Substitutions in a minibinder modeled against shikimate kinase

The binder covered a largely helical surface of shikimate kinase from Hymenobacteraceae, where helices bearing aromatic and charged side chains flanked a glycine-rich loop. The starting design had 71 residues and three helices. All structures and outcomes were computed rather than measured, so every effect on binding is a prediction.

Target sequence: MRIFLVGMMGSGKTTLGRQLAQWLNYAFVDLDEHIVQQQGQSIAQIFEQQGQEYFRKLERQALEELVQKYERVVISTGGGAPCFFDNIYFINLHGESFFLDVPVEELVQRLLTQGQEERPLLAGKNIAELKSYLTETLTYRRQFYERAKHTISENSLSPESILSLLNL

Starting binder: MKTPEERERDRERAAAYRFLKRQIADLEASGDESEPARMHLRIARAALRVVESIKDLSSEVLAAIMNDSAA

Co-folded model of the target and the binder:
Amino acid sequence: MRIFLVGMMGSGKTTLGRQLAQWLNYAFVDLDEHIVQQQGQSIAQIFEQQGQEYFRKLERQALEELVQKYERVVISTGGGAPCFFDNIYFINLHGESFFLDVPVEELVQRLLTQGQEERPLLAGKNIAELKSYLTETLTYRRQFYERAKHTISENSLSPESILSLLNL
Amino acid sequence: MKTPEERERDRERAAAYRFLKRQIADLEASGDESEPARMHLRIARAALRVVESIKDLSSEVLAAIMNDSAA
Repeated sequence: MRIFLVGMMGSGKTTLGRQLAQWLNYAFVDLDEHIVQQQGQSIAQIFEQQGQEYFRKLERQALEELVQKYERVVISTGGGAPCFFDNIYFINLHGESFFLDVPVEELVQRLLTQGQEERPLLAGKNIAELKSYLTETLTYRRQFYERAKHTISENSLSPESILSLLNL
Repeated sequence: MKTPEERERDRERAAAYRFLKRQIADLEASGDESEPARMHLRIARAALRVVESIKDLSSEVLAAIMNDSAA
């Protein structure tokens, strides 16, 4: 079985995905990290140097490669991955998909509390910018995330909840 | 003196900044006033404000902004 986690940044896809893979004794792959490792460039550098269409093709190719390579895997996808080409259909054809539906207010708090050294003074006006960005992005992207086979609310983000939905 | 990790993060931020500025300029110049195009412009502008206002964004957050804000 392949398990795909979709949703916004800060929703906990990678953290929950690692835990779930450990519980199942499955491989774990972060799709963005996989692309970075294959290209030798950061996501921002790929976008800046080669553009969005190029990145989205790499992203689709990586999805296809991982499905060919693994039968027992948890894949954490980047926030845009379900939103391009027929990627969400491809995901649903080849595995079980879970939308981690976390409210924007909680996304902001999670991003503020991860690594204090990496988040100096995100309080005040910086919070407003981050909240505005997350709100606009989720408003557009929700239509794609809701096509996942399962939706997990913030209060059910656990390996136990996913295993229960899969009858495992 | 900056660490190698801090220098890489600075390069990533600069790359994100340049891409978002170019994307906004291209969207404005296209003349496309469809709802998807207007919404992508709003998202790109919001992403640029985050990159400008929060200078110590992690590489993970910068990558996520790029993945989420590009349309």

Each trial modified the incumbent, the best design so far, and was compared with it. Substituted residues belong to the binder and their contact partners to the target.

Trial 1 combined M39F/D56K/A70N. Met39 in helix 2 lay against target Tyr140, loop residue Asp56 had no steady partner, and Ala70 in the tail touched Gln52 and made a backbone hydrogen bond to Arg141. The set was predicted to be deleterious and was discarded. Phe39 retained Tyr140 and Lys56 reached Glu118, but Asn70 lost the hydrogen bond, and binder Ile43 left Tyr140. Either loss may have contributed.

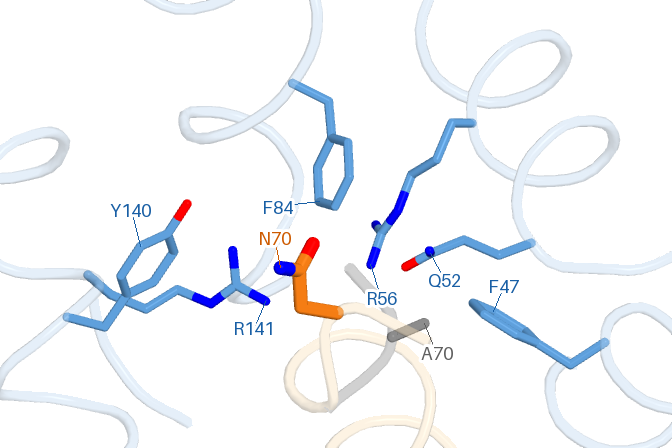
A70N near target Gln52 and Arg141, with the old side chain gray, the new one orange and target residues blue. Throughout, dashed lines are the polar contacts of just the one model drawn; the text goes by what most predictions agree on, which may be fewer bonds.

Trial 2 made E12D in helix 1, where the glutamate rested against target Ser42. Predicted to be beneficial, it was adopted. Asp12 hydrogen-bonded to Ser42 and touched Ala44, suggesting that the shorter side chain placed the same charge more favorably.

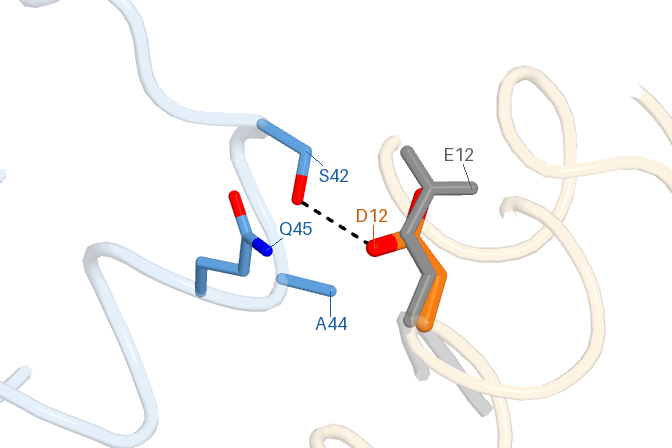
E12D beside target Ser42, Ala44 and Gln45.

Trial 3 introduced F19M/R49G/A63G. Phe19 in helix 1 covered target Phe47 and Glu48, Arg49 in helix 2 grazed Glu129 and Ser132, and Ala63 in helix 3 met Ile43. The prediction was deleterious, and the incumbent stayed. Met19 kept both partners, while the glycines made only faint contact. Glycine removes packing surface and tends to destabilize helices, a plausible cost here.

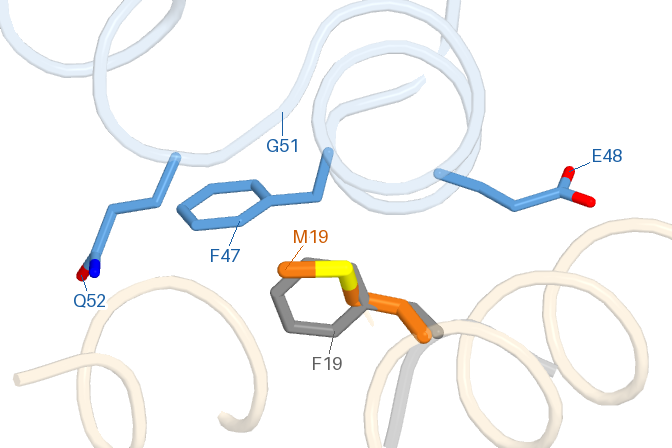
F19M beside target Phe47 and Glu48.

Trial 4 tested A15I, at a helix 1 alanine touching target Ala44 and Glu48. The change was predicted to be neutral and was not kept. Ile15 added Gln45, but binder Phe19 lost Glu48 and binder Asn67 lost Gly78 and Gly80, perhaps cancelling the gain.

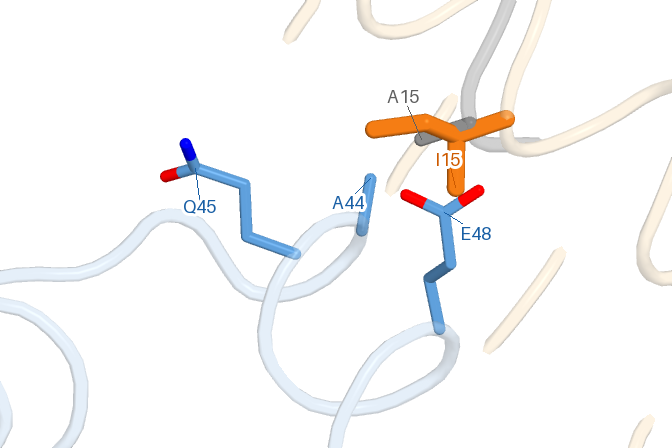
A15I beside target Ala44, Gln45 and Glu48.

In trial 5, R49S replaced the arginine lying loosely near target Glu129 and Ser132. This was predicted to be deleterious and was rejected. Ser49 only brushed Glu129, and binder Asp68 lost its packing against Gly79. A positive charge near the glutamate may have helped even without close contact.

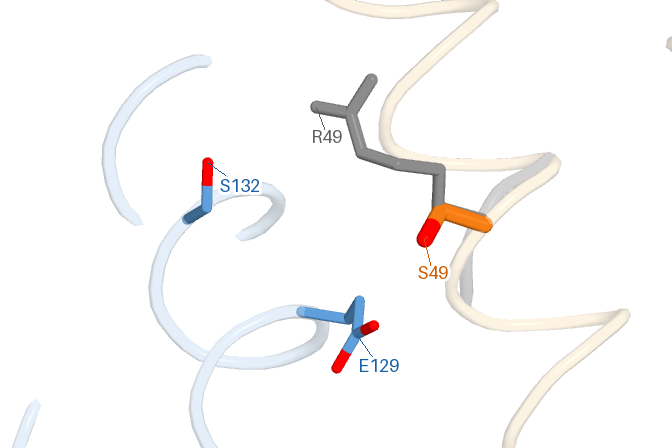
R49S near target Glu129 and Ser132.

Trial 6 applied R11A/F19P/R22Y to helix 1. Arg11 skimmed target Gln45, Phe19 contacted Phe47 and Glu48, and Arg22 hydrogen-bonded to the Glu48 backbone. A strongly deleterious prediction left the incumbent in place. Ala11 and Tyr22 had no stable partners. Pro19 kept its contacts, but proline probably strained the helix, compounding the lost hydrogen bond.

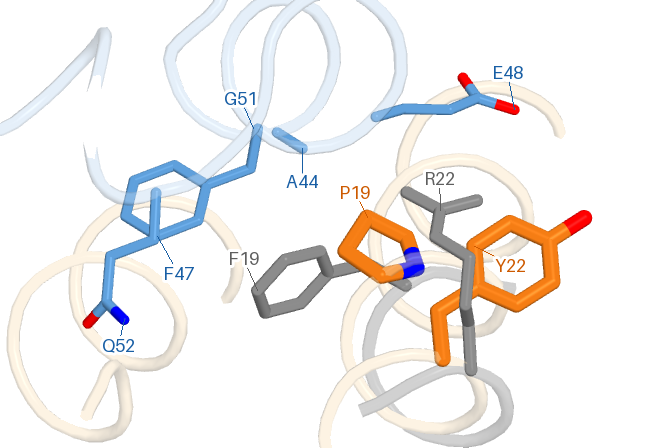
F19P/R22Y near target Phe47, Glu48 and Gln52.

Trial 7 paired S53A/A63S. Ser53 in helix 2 made a backbone hydrogen bond to target Asn126, and Ala63 touched Ile43. The pair was predicted to be beneficial and became the incumbent. Both interactions persisted, so the contacts did not explain the gain, though alanine generally favors a helix more than serine does.

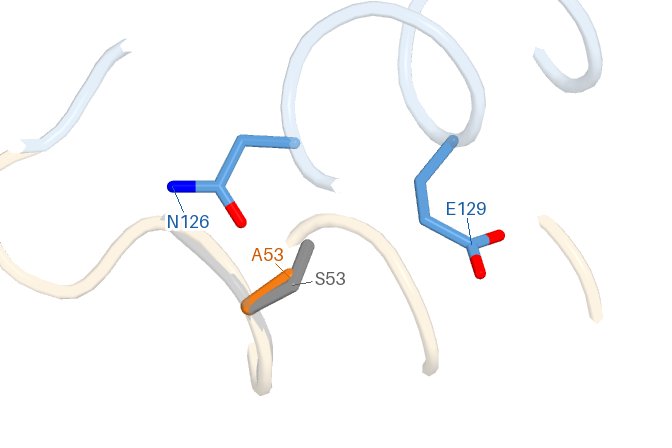
S53A beside target Asn126 and Glu129.

Trial 8 examined I54L, in the loop after helix 2, where isoleucine leaned on target Asn126. The predicted effect was neutral, and Ile54 stayed. Leu54 also reached Leu122 and Leu130, but this extra hydrophobic contact brought no evident advantage.

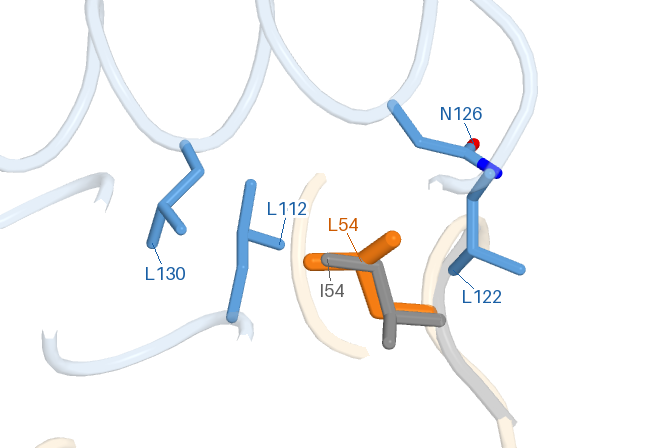
I54L among target Leu122, Asn126 and Leu130.

Trial 9 made N67R/A71L. Asn67 in helix 3 hydrogen-bonded to target Asp32, Arg56, Glu59, Gly80 and Arg141 and touched Phe55 and Gly78; terminal Ala71 grazed Phe84. The pair was predicted to be deleterious and was set aside. Arg67 formed a salt bridge with Asp32 but gave up Glu59, Gly78 and Gly80, while Leu71 met Tyr140 and made a backbone hydrogen bond to Gln52. In this background, the losses may have outweighed the gains.

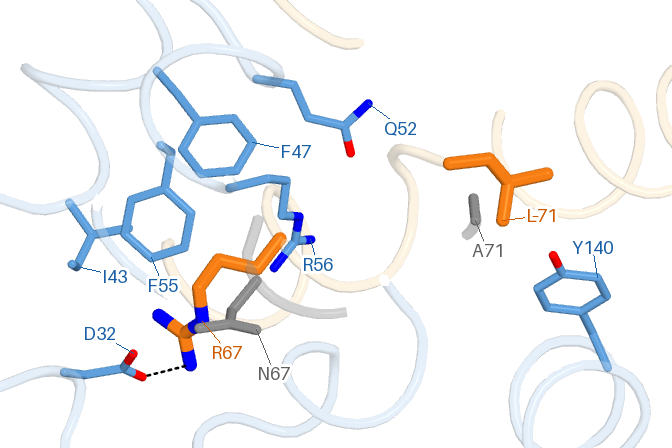
N67R/A71L with target Asp32, Gln52, Arg56 and Tyr140.

Trial 10 combined I54N/M66Y. Ile54 contacted target Asn126, and Met66 in helix 3 sat against Ala44 and Phe47. The result was predicted to be strongly deleterious, and neither was retained. Asn54 scarcely reached Asn126; Tyr66 added target Ile43, while binder Phe19 lost Glu48 and Asn67 lost Glu59. Lost nonpolar packing at position 54 or crowding at 66 could have been responsible.

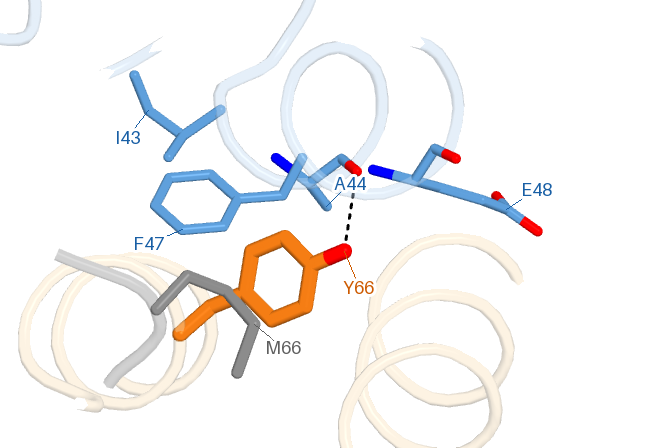
M66Y beside target Ile43, Ala44 and Phe47.

Trial 11 introduced I54K/S63D/A64I, at residues touching target Asn126, Ile43 and Met9, respectively. Predicted to be strongly deleterious, the set was dropped. Lys54 approached the like-charged Arg119, and nearby binder Val50 and Ala53 lost their contacts with Tyr133 and Asn126. Asp63 and Ile64 kept their partners. Repulsion was one likely cost, and placing a charge against target Ile43 another.

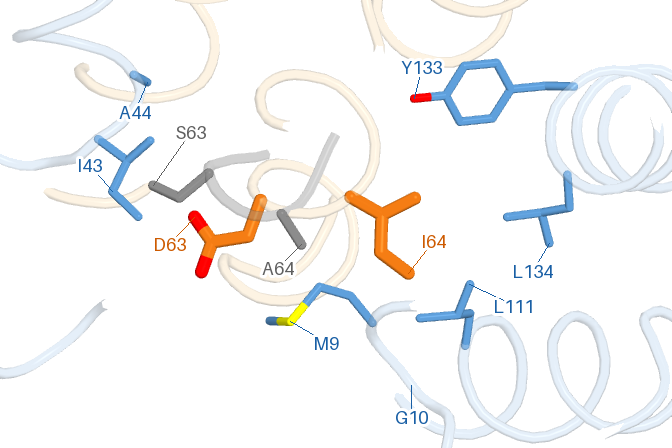
S63D/A64I near target Met9, Ile43 and Ala44.

Trial 12 tested Q23H/S63V/A71I. Gln23 in helix 1 brushed target Gln52, Ser63 met Ile43, and Ala71 lay loosely by Phe84. The incumbent stood, as these were predicted to be deleterious. His23 had no steady partner, Val63 kept Ile43, and Ile71 gained Gln52 and Tyr140. Binder Asn67 lost Glu59 and Gly78, possibly because branched side chains shifted helix 3.

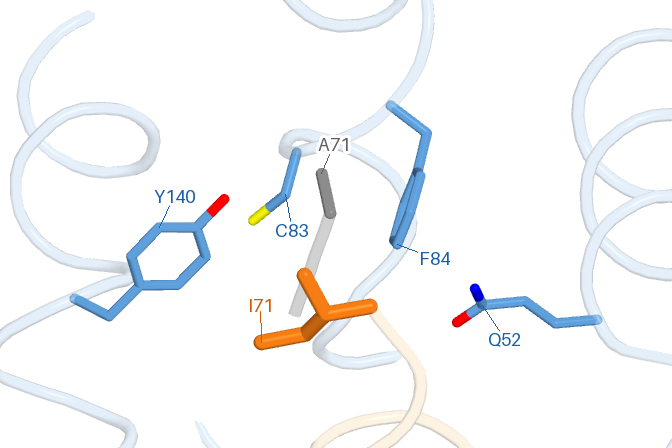
A71I near target Gln52, Phe84 and Tyr140.

Trial 13 made F19W/M66V. Both original residues touched target Phe47, with Phe19 also meeting Glu48 and Met66 meeting Ala44. The prediction was beneficial, and both were carried forward. The new residues kept those partners, and binder Ser63 now hydrogen-bonded to the Ala44 backbone, although Asn67 lost Glu59 and Gly78. A larger ring and a smaller aliphatic group may have fitted better together around Phe47.

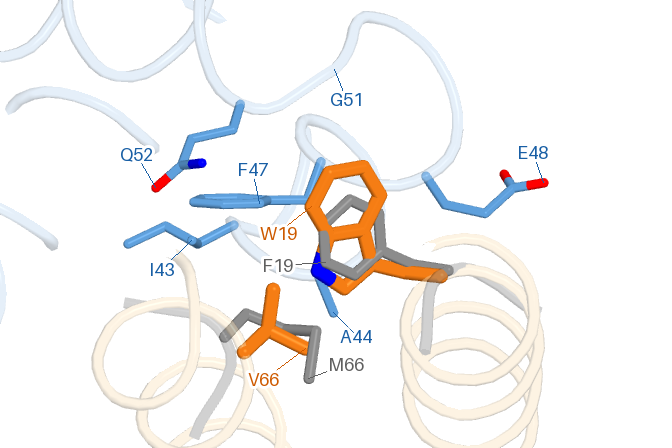
F19W/M66V around target Ala44, Phe47 and Glu48.

Trial 14 paired A47G/S63A. Ala47 in helix 2 rested on target Tyr133, and Ser63 hydrogen-bonded to the backbone of Ile43 and Ala44. The pair was predicted to be deleterious and was rejected. Gly47 kept little contact with Tyr133, Ala63 lost the hydrogen bonds, and contacts shifted along helix 3. The missing methyl and hydroxyl could each have mattered.

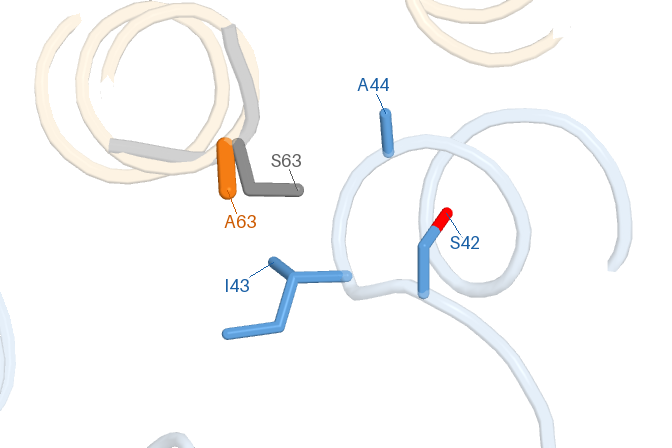
S63A beside target Ser42, Ile43 and Ala44.

Trial 15 applied P36L/N67R/A71L. Pro36 in helix 2 had no stable partner, Asn67 hydrogen-bonded to target Asp32, Arg56 and Arg141, and Ala71 skimmed Gln52 and Phe84. This set was predicted to be beneficial and was adopted. Leu36 and Leu71 both met Tyr140, and Arg67 formed a salt bridge with Asp32 while touching Phe55 and Gly78. The reversal from trial 9 may have reflected Leu36, the intervening F19W/M66V, or both. Notably, Asn67 had already lost its bond to Glu59, so replacing it perhaps cost less.

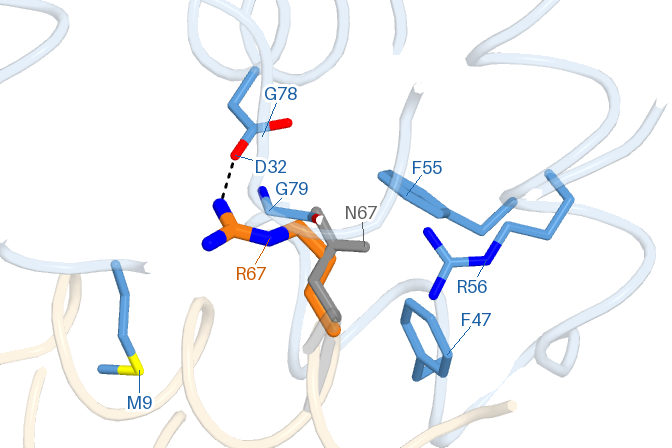
N67R near target Asp32, Phe55, Arg56 and Gly78.

Trial 16 tested S63A/L71A. Ser63 bonded to the backbone of target Ile43 and Ala44, while Leu71 engaged Gln52 and Tyr140. Predicted to be deleterious, neither reversion was kept. Ala63 lacked the hydrogen bonds, Ala71 left Tyr140, and binder Ser69 and Ala70 lost backbone bonds to Tyr133 and Arg141, suggesting a less firmly anchored C-terminus.

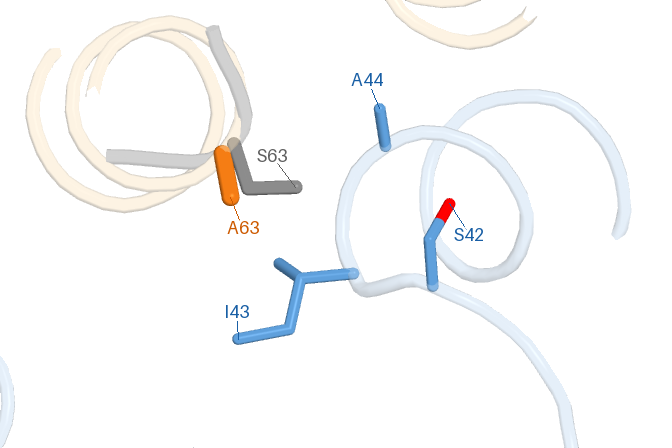
S63A near target Ile43 and Ala44.

The best design was therefore that of trial 15, carrying E12D/F19W/P36L/S53A/A63S/M66V/N67R/A71L. Its modeled interface was confident, and it was predicted to be a large improvement on the start.

Final binder: MKTPEERERDRDRAAAYRWLKRQIADLEASGDESELARMHLRIARAALRVVEAIKDLSSEVLSAIVRDSAL

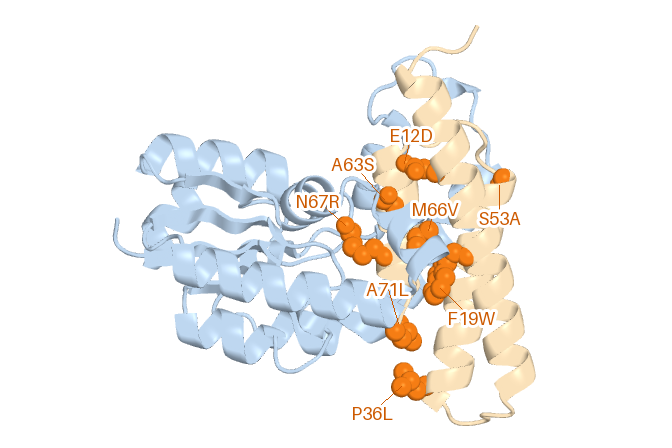
The final complex, with the target pale blue, the binder pale orange and side chains that differ from the start as orange spheres.

Overall, the predictions favored nonpolar cover for the target's aromatic residues: binder Trp19 and Val66 at Phe47; Leu36, Met39 and Leu71 at Tyr140; and Ala47, Val50 and Ile65, which were present from the start, at Tyr133. Binder position 54 accepted isoleucine or leucine. Short polar side chains were favored near target Ser42 to Ala44, with aspartate at binder position 12 and serine at 63. Binder Arg49 was preferred near target Glu129, whereas Arg67 at target Asp32 was favored only in combination with other changes. Designs fared worse when they carried glycine or proline at the helical contact positions tried, asparagine or lysine at 54, or a replacement for Ser63. Those changes came in groups, so their individual costs remained uncertain.